Side-chain swaps in a minibinder against a DUF4440 domain-containing protein

The target is a DUF4440 domain-containing protein from an Omnitrophica bacterium.

Target sequence: MNWKRIIPLGLVVFFLGKFFLTNTGFTEEGRVLQVVDQTAEAVEEKNREKLSAALSEDYSDRTGLDKSGLLDLAQRYFNSRNQIEVIRVSSDVDFPSEDRAIGTIRFQVIGNIGGDLYHGFRDSSALGEKIIYRLQKVGGDWKIVSIDPERGTWR

Starting binder sequence: MTKEELFKLFEKYVKESPDKPKVIKRLLDKLVEESRKEGKKVKVEFFPEPNGRFRINVQKPNGKKHVFTIRKNASEETIKVLLETILELINQ

Backbone model:
């Protein structure tokens, strides 16, 4: 037995362990949260197209925005910040049916305007404002049909 | 542990190592150790993820879980927000 056999086996065990630990997409909750996190990544990257890909064409929220309206609002936010960083602070996913999901999510959004740090979606507690994501499964893919901040308005 | 103590340790540890994920893990391990000395049942798990992110699972003394996702190269100010948030959760 030589070290060449030990090294390949150790790499396989490490890779499988890393794959298992990082693959939250095995569960339906994990798949929903990947779509939710895609919106956070899109915001950090200022990427309208990545945000659009997470949204249903039937998107409609309580603030009166459809898909294009939400994308326009996001674009205005992207244009007003030099750097955006997002921390997902909490998540809770319920499945009212096989093809519908409700995500209760808290984000902290940290922006930079001309060198000054700005905290969006942070209230007086460190947990941030509650945001309700509603998703529908279409053709095996989860898509966001609404994003509603608890206070009823975007900031 | 207080927010002021936590931030002092962060400043100390980041001077000792430029590897921010290691600094965060070291601080979280210390925070859990101190909380357990107070009798609090706290768990914190740290996972690397693809695409330059990592995930932190925090289980509060009441058993409720919170999952944080943050960029590996997040700014120090964002890391301080993360640490403060976790400290507040553990103390609830």
């Amino acid at each position: 037995m030589n070290w060449k056999r030990i090294i390949p086996l150790g790499l396989v065990v490490f890779f499988l362990g890393k794959f298992f630990l990082t693959n939250t997409g095995f569960t339906e909750e994990g798949r929903v949260l990947q779509v939710v996190d895609q919106t956070a990544e899109a915001v950090e990257e200022k990427n309208r197209e990545k945000l659009s890909a997470a949204l249903s064409e039937d998107y409609s929220d309580r603030t009166g925005l459809d898909k294009s309206g939400l994308l326009d609002l996001a674009q205005r936010y992207f244009n007003s910040r030099n750097q955006i960083e997002v921390i997902r602070v909490s998540s809770d996913v319920d499945f009212p049916s096989e093809d519908r999901a409700i995500g209760t999510i808290r984000f902290q959004v940290i922006g930079n305007i001309g060198g000054d740090l700005y905290h969006g979606f942070r209230d007086s507690s460190a947990l941030g404002e509650k945001i309700i994501y509603r998703l529908q499964k279409v053709g095996g893919d989860w898509k966001i049909v609404s994003i509603d901040p608890e206070r009823g308005t975007w900031r | 542990m207080t927010k002021e103590e936590l931030f002092k340790l962060f400043e100390k540890y980041v001077k000792e190592s430029p590897d921010k994920p290691k600094v965060i893990k070291r601080l979280l391990d210390k925070l859990v150790e101190e909380s357990r000395k107070e009798g609090k049942k706290v768990k914190v798990e740290f996972f690397p993820e693809p695409n330059g992110r990592f995930r932190i699972n925090v289980q509060k003394p009441n058993g409720k879980k919170h999952v944080f996702t943050i960029r590996k190269n997040a700014s120090e100010e964002t890391i301080k927000v993360l640490l403060e948030t976790i400290l507040e959760l553990i103390n609830q």

All structures and binding outcomes here are computed predictions, not measurements.

1. The first candidate changes the starting binder's phenylalanine 68 to tryptophan. Phe68, in the third strand, rests against target Val89. The tryptophan variant is predicted to bind worse, so the starting design remains the parent, the best design so far. No reliable bound arrangement emerges, which leaves the cause open, though the larger ring may not fit beside the target's strand.

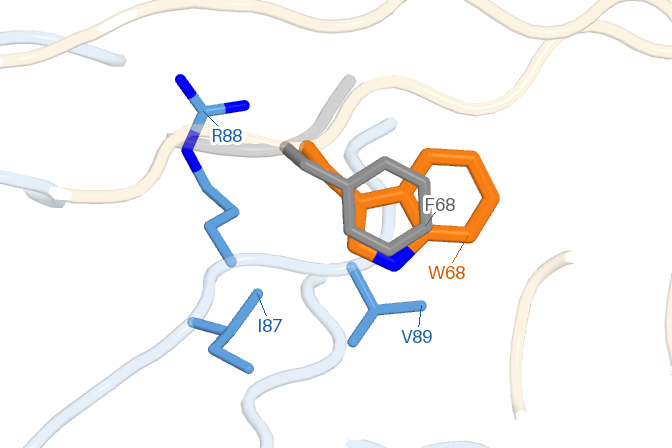
Phenylalanine 68 to tryptophan near target Ile87, Arg88 and Val89, with the old side chain gray, the new one orange and target residues blue. The close-ups each come from a single predicted structure, whose polar contacts are dashed; the text counts only contacts that most of the models share.

2. Next door, threonine 69 goes to leucine. Thr69 only grazes target Asp37, Val86, Ile87 and Arg88. Swapping in leucine is expected to give a stronger binder, and this candidate becomes the parent. Leu69 lies against target Arg88, and their backbones form a hydrogen bond, as paired strands do. Leucine may steady that pairing by covering the aliphatic part of the arginine. A salt bridge from binder Glu84 to target Arg122 disappears without cancelling the gain.

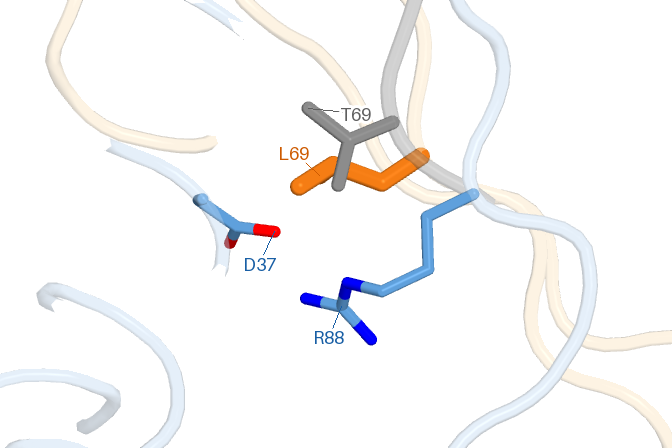
Threonine 69 to leucine, with target Asp37 and Arg88.

3. Leucine 69 goes to histidine, replacing the residue that contacts target Arg88 through both backbone and side chain. Histidine makes predicted binding weaker, and Leu69 stays. The candidate has no dependable pose to inspect. Histidine has the same backbone to offer, so its polar, rigid ring is presumably a poorer neighbor for the arginine.

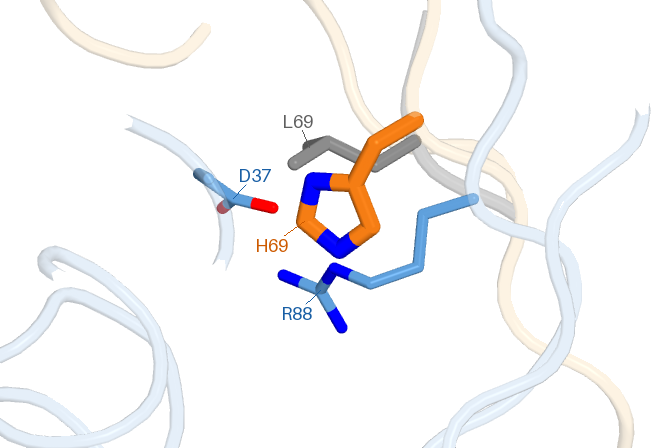
Leucine 69 to histidine, with target Asp37 and Arg88.

4. Phenylalanine 47, in the binder's first strand, goes to lysine. Phe47 makes no lasting contact with the target. In the model, lysine seems unfavorable to binding, and the parent stands. Lys47 does not engage the target either, while binder Val81 loses its contact with target His119. The effect may be indirect, with the loss of an aromatic side chain unsettling the binder's own packing.

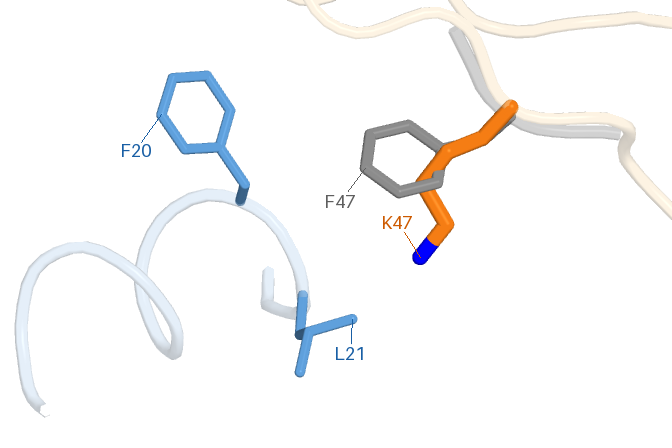
Phenylalanine 47 to lysine, with the old binder overlaid on the new pose and target Phe20 and Leu21 drawn.

5. Serine 75, in the loop before the binder's third helix, goes to leucine. Ser75 hydrogen-bonds to target Glu85 through both backbone and side chain. The leucine variant is predicted to lose affinity and is dropped. Leu75 keeps the backbone bond and leans on target Gln83 and Glu85, but has no hydroxyl to offer the carboxylate, which is the likely cost. Binder Arg71 shifts its salt bridge from target Glu44 to Glu85, and binder Glu84 pairs with target Arg122 again, without making up the difference.

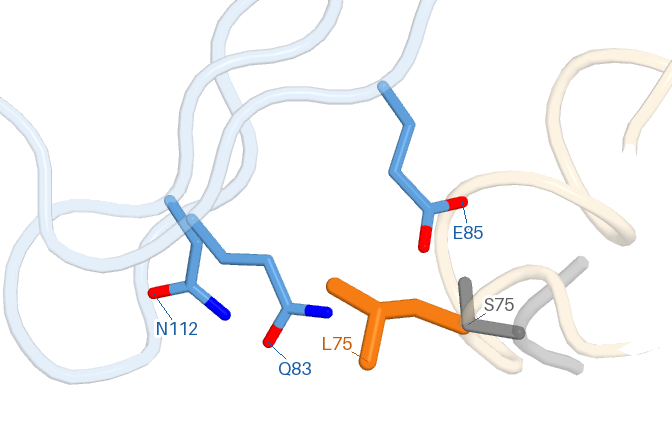
Serine 75 to leucine, with target Gln83, Glu85 and Asn112.

6. This candidate changes proline 48 to valine and histidine 66 to tyrosine. Pro48, in the first strand, brushes target Lys18, Leu21 and Thr22; His66, in the third, brushes target Val89, Ser90 and Leu127. The short version of the prediction: likely worse binding, so neither swap is kept. Val48 has no persistent contact, Tyr66 only skims target Val89 and Leu127, and binder Val81 comes away from target His119. Neither swap can be singled out.

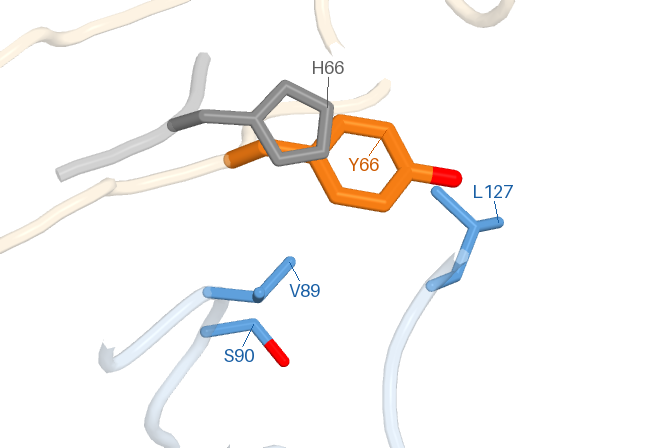
Histidine 66 to tyrosine, with target Val89, Ser90 and Leu127.

7. Glutamate 49 goes to aspartate, and arginine 53 to alanine. Glu49 just reaches target Thr22. Arg53, in the second strand, lies against target Glu41 and forms salt bridges with it and Glu44, both on a helix. The variant is predicted to bind far worse and is discarded. No trustworthy pose is found. Removing the positive charge that faces an acidic patch is the more plausible cause, although Asp49 may contribute.

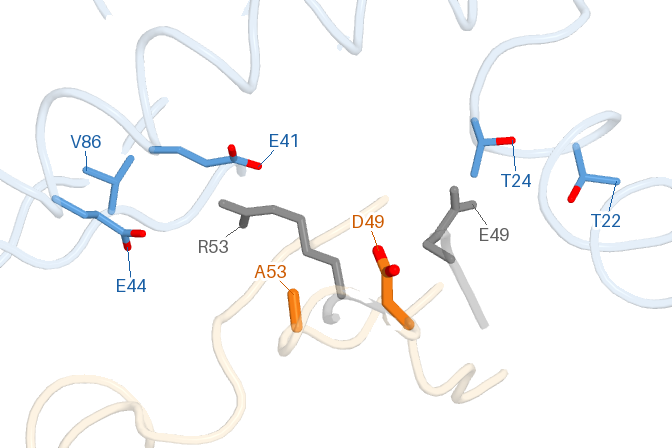
Arginine 53 to alanine and glutamate 49 to aspartate, with target Thr22, Thr24, Glu41, Glu44 and Val86.

8. Valine 67 goes to glutamate, and glutamate 77 to valine. Val67, in the third strand, lightly touches target Arg88, Val89 and Ser90, while Glu77, in the third helix, sits against target Leu117. Swapping in both is expected to give a stronger binder, and the pair is carried forward. Glu67 makes only light contact with target Arg88 through Ser91, and Val77 meets target Tyr118. An acid near an arginine and a nonpolar residue on a hydrophobic patch both make chemical sense, but the credit cannot be divided.

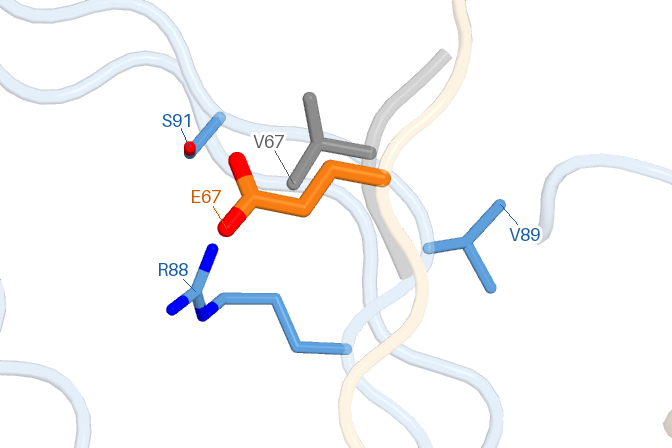
Valine 67 to glutamate, with target Arg88, Val89 and Ser91.

9. Phenylalanine 68 goes to leucine, and isoleucine 70 to valine. These third-strand residues rest on target Val89 and Ile87, respectively. Together the swaps make predicted binding stronger, giving a new parent. Leu68 still meets target Val89, while Val70 only brushes target Val86 and Ile87. In the binder's third helix, Thr85 now reaches target Val89 and Glu88 reaches target Leu127. Smaller side chains on the strand may let the helix settle closer, though neither swap is tested alone.

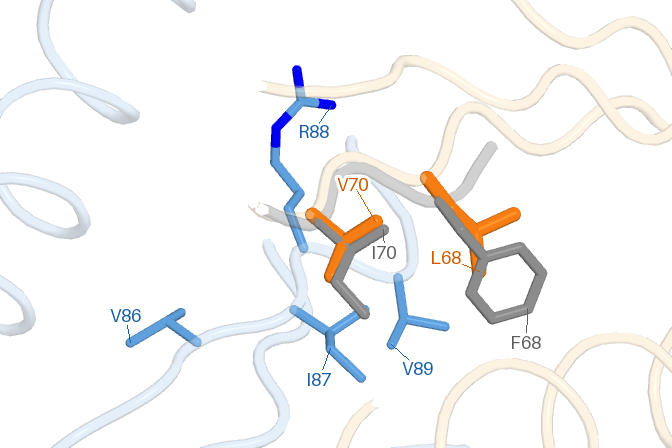
Phenylalanine 68 to leucine and isoleucine 70 to valine, with target Val86, Ile87, Arg88 and Val89.

10. Arginine 53 goes to lysine. In this parent, Arg53 lies along target Glu41 and forms a salt bridge with it. Lysine seems favorable to binding in the model and joins the parent. Lys53 makes the same contacts, so they do not explain the gain. The positive charge is preserved, and the slimmer side chain may simply fit more easily.

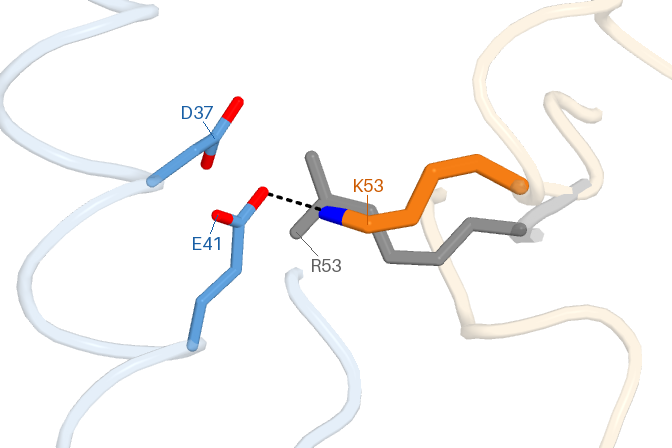
Arginine 53 to lysine, with target Asp37 and Glu41.

11. Glutamate 49 goes to leucine, and leucine 89 to isoleucine. Glu49 has no sustained target contact here, and Leu89, near the end of the third helix, touches target Leu127. The variant is predicted to keep roughly the parent's affinity and is not adopted. Leu49 stays clear of the target, and Ile89 preserves the hydrophobic contact. A salt bridge that binder Glu67 makes with target Arg88 in the parent is lost at no evident net cost.

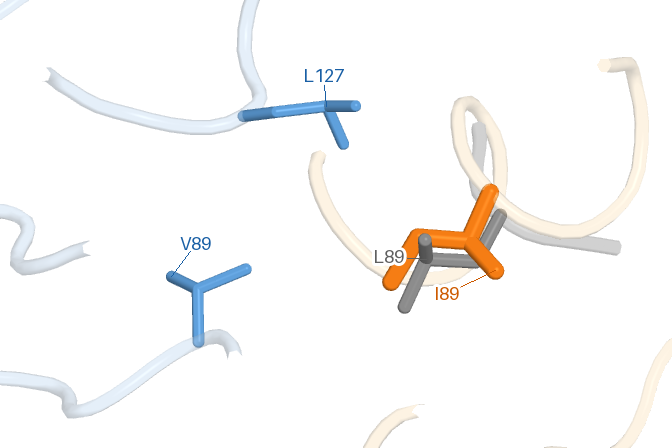
Leucine 89 to isoleucine, with target Val89 and Leu127.

12. Histidine 66 goes to tyrosine, and threonine 85 to lysine. His66 skims target Val89 and Ser90. Thr85, in the third helix, touches target Val89 and hydrogen-bonds to target Gln108. The prediction in short: likely worse binding, and the parent stands. Tyr66 settles against target Ser90 and Lys85 still meets target Val89, but the Gln108 bond is gone and binder Leu89 leaves target Leu127. A long, charged side chain may suit this spot poorly, yet Tyr66 was also in the weaker candidate 6 and could share the blame.

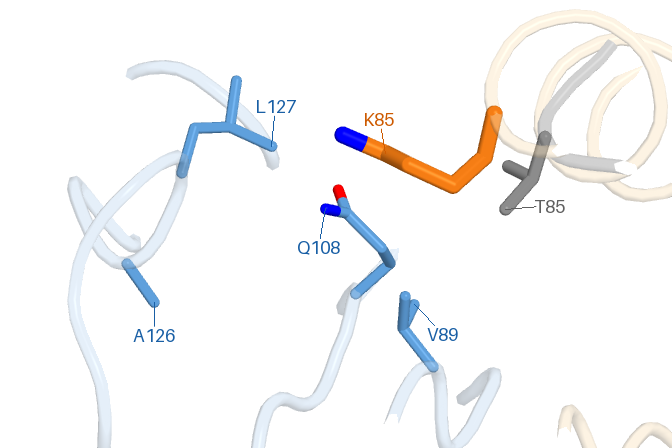
Threonine 85 to lysine, with target Val89, Gln108, Ala126 and Leu127.

13. In the third strand, glutamate 67 goes to leucine and arginine 71 to isoleucine. Glu67 forms a salt bridge with target Arg88, and Arg71 grazes target Glu44. The variant is expected to bind far worse, and both swaps are dropped. Leu67 only skims target Arg88 and Val89, Ile71 presses against target Ala40, Glu41 and Glu44, and binder Val77 moves from target Leu117 to Tyr118. Candidate 11 tolerated losing the same salt bridge, so a nonpolar group crowding the glutamates, or the removal of both complementary charges, may matter more.

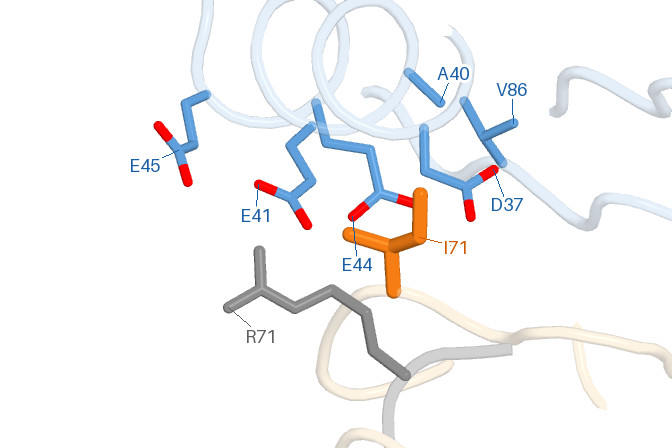
Arginine 71 to isoleucine, with target Asp37, Ala40, Glu41, Glu44, Glu45 and Val86.

14. Lysine 53 goes back to arginine, and leucine 68 goes to tyrosine. Lys53 pairs with target Glu41, and Leu68 sits on target Val89. Swapping in both is predicted to leave a much weaker binder, so the parent is retained. Arg53 bridges to target Glu41 and Glu44, and Tyr68 covers target Ile87 and Val89. However, binder Val81, Thr85 and Leu89 lose their contacts with target Ile87, Val89 and Leu127, respectively. The ring probably props the helix away, consistent with the tryptophan result, while restoring arginine undoes an earlier gain.

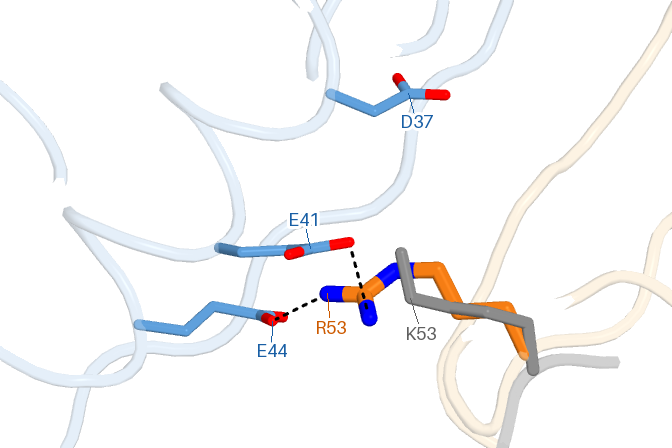
Lysine 53 to arginine, with target Asp37, Glu41 and Glu44.

15. Leucine 89 goes to isoleucine, this time alone. Leu89 rests against target Leu127. The swap makes predicted binding essentially no different, and leucine stays. Ile89 holds the same contact, suggesting that either shape serves. It also implies that Leu49 had little effect in candidate 11.

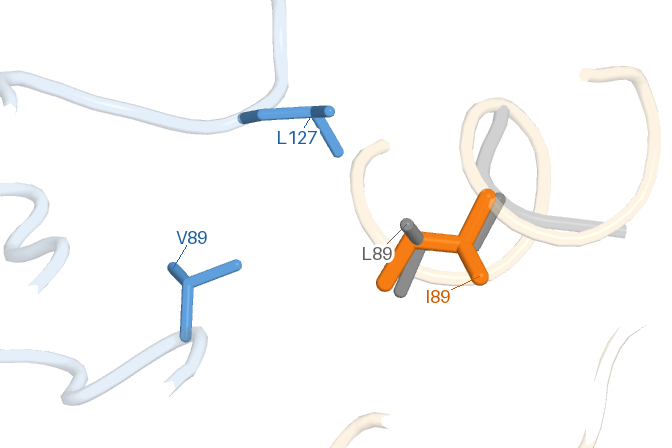
Leucine 89 to isoleucine as a single swap, with target Val89 and Leu127.

16. Glutamate 88, in the third helix, goes to alanine. Glu88 makes only glancing contact with target Ala126. In the model, alanine seems inconsequential for binding, and the parent is unchanged. Ala88 just reaches target Leu127. This position appears to lie at the rim, where the acid contributes little.

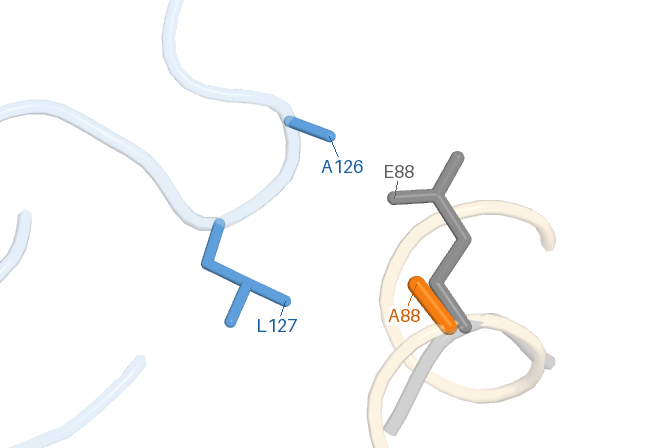
Glutamate 88 to alanine, with target Ala126 and Leu127.

17. Isoleucine 79, also in the third helix, goes to leucine. Ile79 has no consistent contact with the target. The variant is expected to keep about the parent's affinity and is not carried forward. Leu79 is likewise out of contact, and a new contact between binder Glu84 and target Phe121 brings no clear benefit.

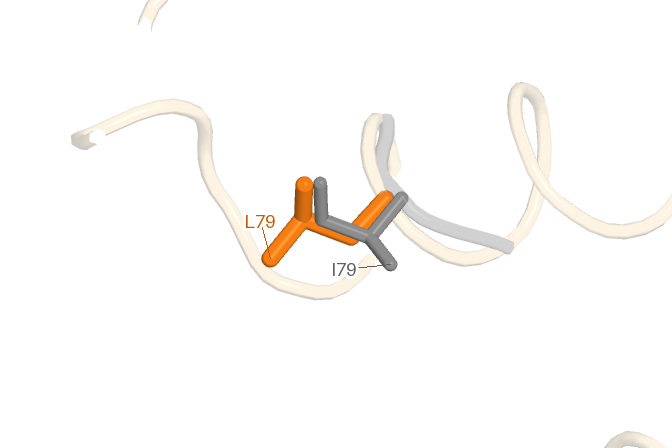
Isoleucine 79 to leucine, with no target residue near enough to draw.

The best design is candidate 10, which carries Lys53, Glu67, Leu68, Leu69, Val70 and Val77. It is predicted to bind far better than the starting design, and its interface is modelled with confidence.

Final binder sequence: MTKEELFKLFEKYVKESPDKPKVIKRLLDKLVEESRKEGKKVKVEFFPEPNGKFRINVQKPNGKKHELLVRKNASEVTIKVLLETILELINQ

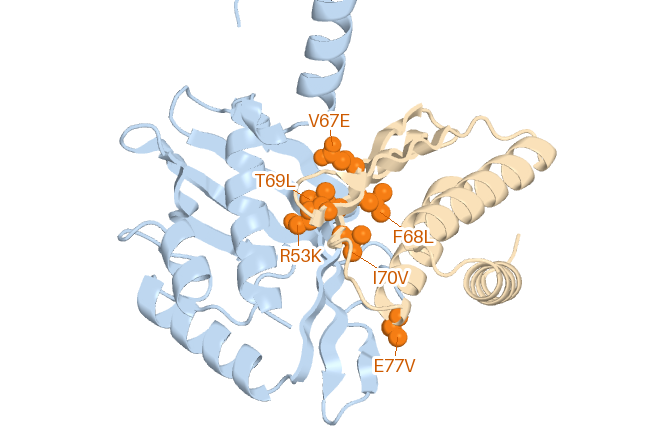
The final complex, with the target pale blue, the binder pale orange and side chains that differ from the start as orange spheres.

The predictions favor a binder that lays both a strand and a helix against the target's Glu85 to Val89 strand. On the binder's strand, Leu69 pairs its backbone with target Arg88 and does better than threonine or histidine. Leu68 and Val70 cover target Val89 and Ile87, and these modest aliphatic residues appear to leave room for the helix. From that helix, Val77 meets target Leu117, Val81 meets target Ile87, Ile110 and His119, and Leu82 adds to the cover on Ile87. Leucine or isoleucine at binder position 89 serves for target Leu127.

Around this hydrophobic center, the predictions favor small hydroxyl residues: binder Ser75 and Thr78 for target Glu85, and binder Thr85 for target Gln108. They also favor a positive charge at position 53, preferably lysine, facing target Glu41. Binder Glu67 complements target Arg88, although that salt bridge appears dispensable. Positions 49, 79 and 88 tolerate the leucine or alanine tried there.

The models argue against large aromatics at binder position 68, leucine at 75 and lysine in place of Phe47. Ala53, Tyr66, Lys85 and the Leu67 and Ile71 pair also warrant caution, though each appears only in combined swaps. Extra salt bridges or contacts at a swapped residue do not ensure better predicted binding, particularly when the third helix loses its hold on the target.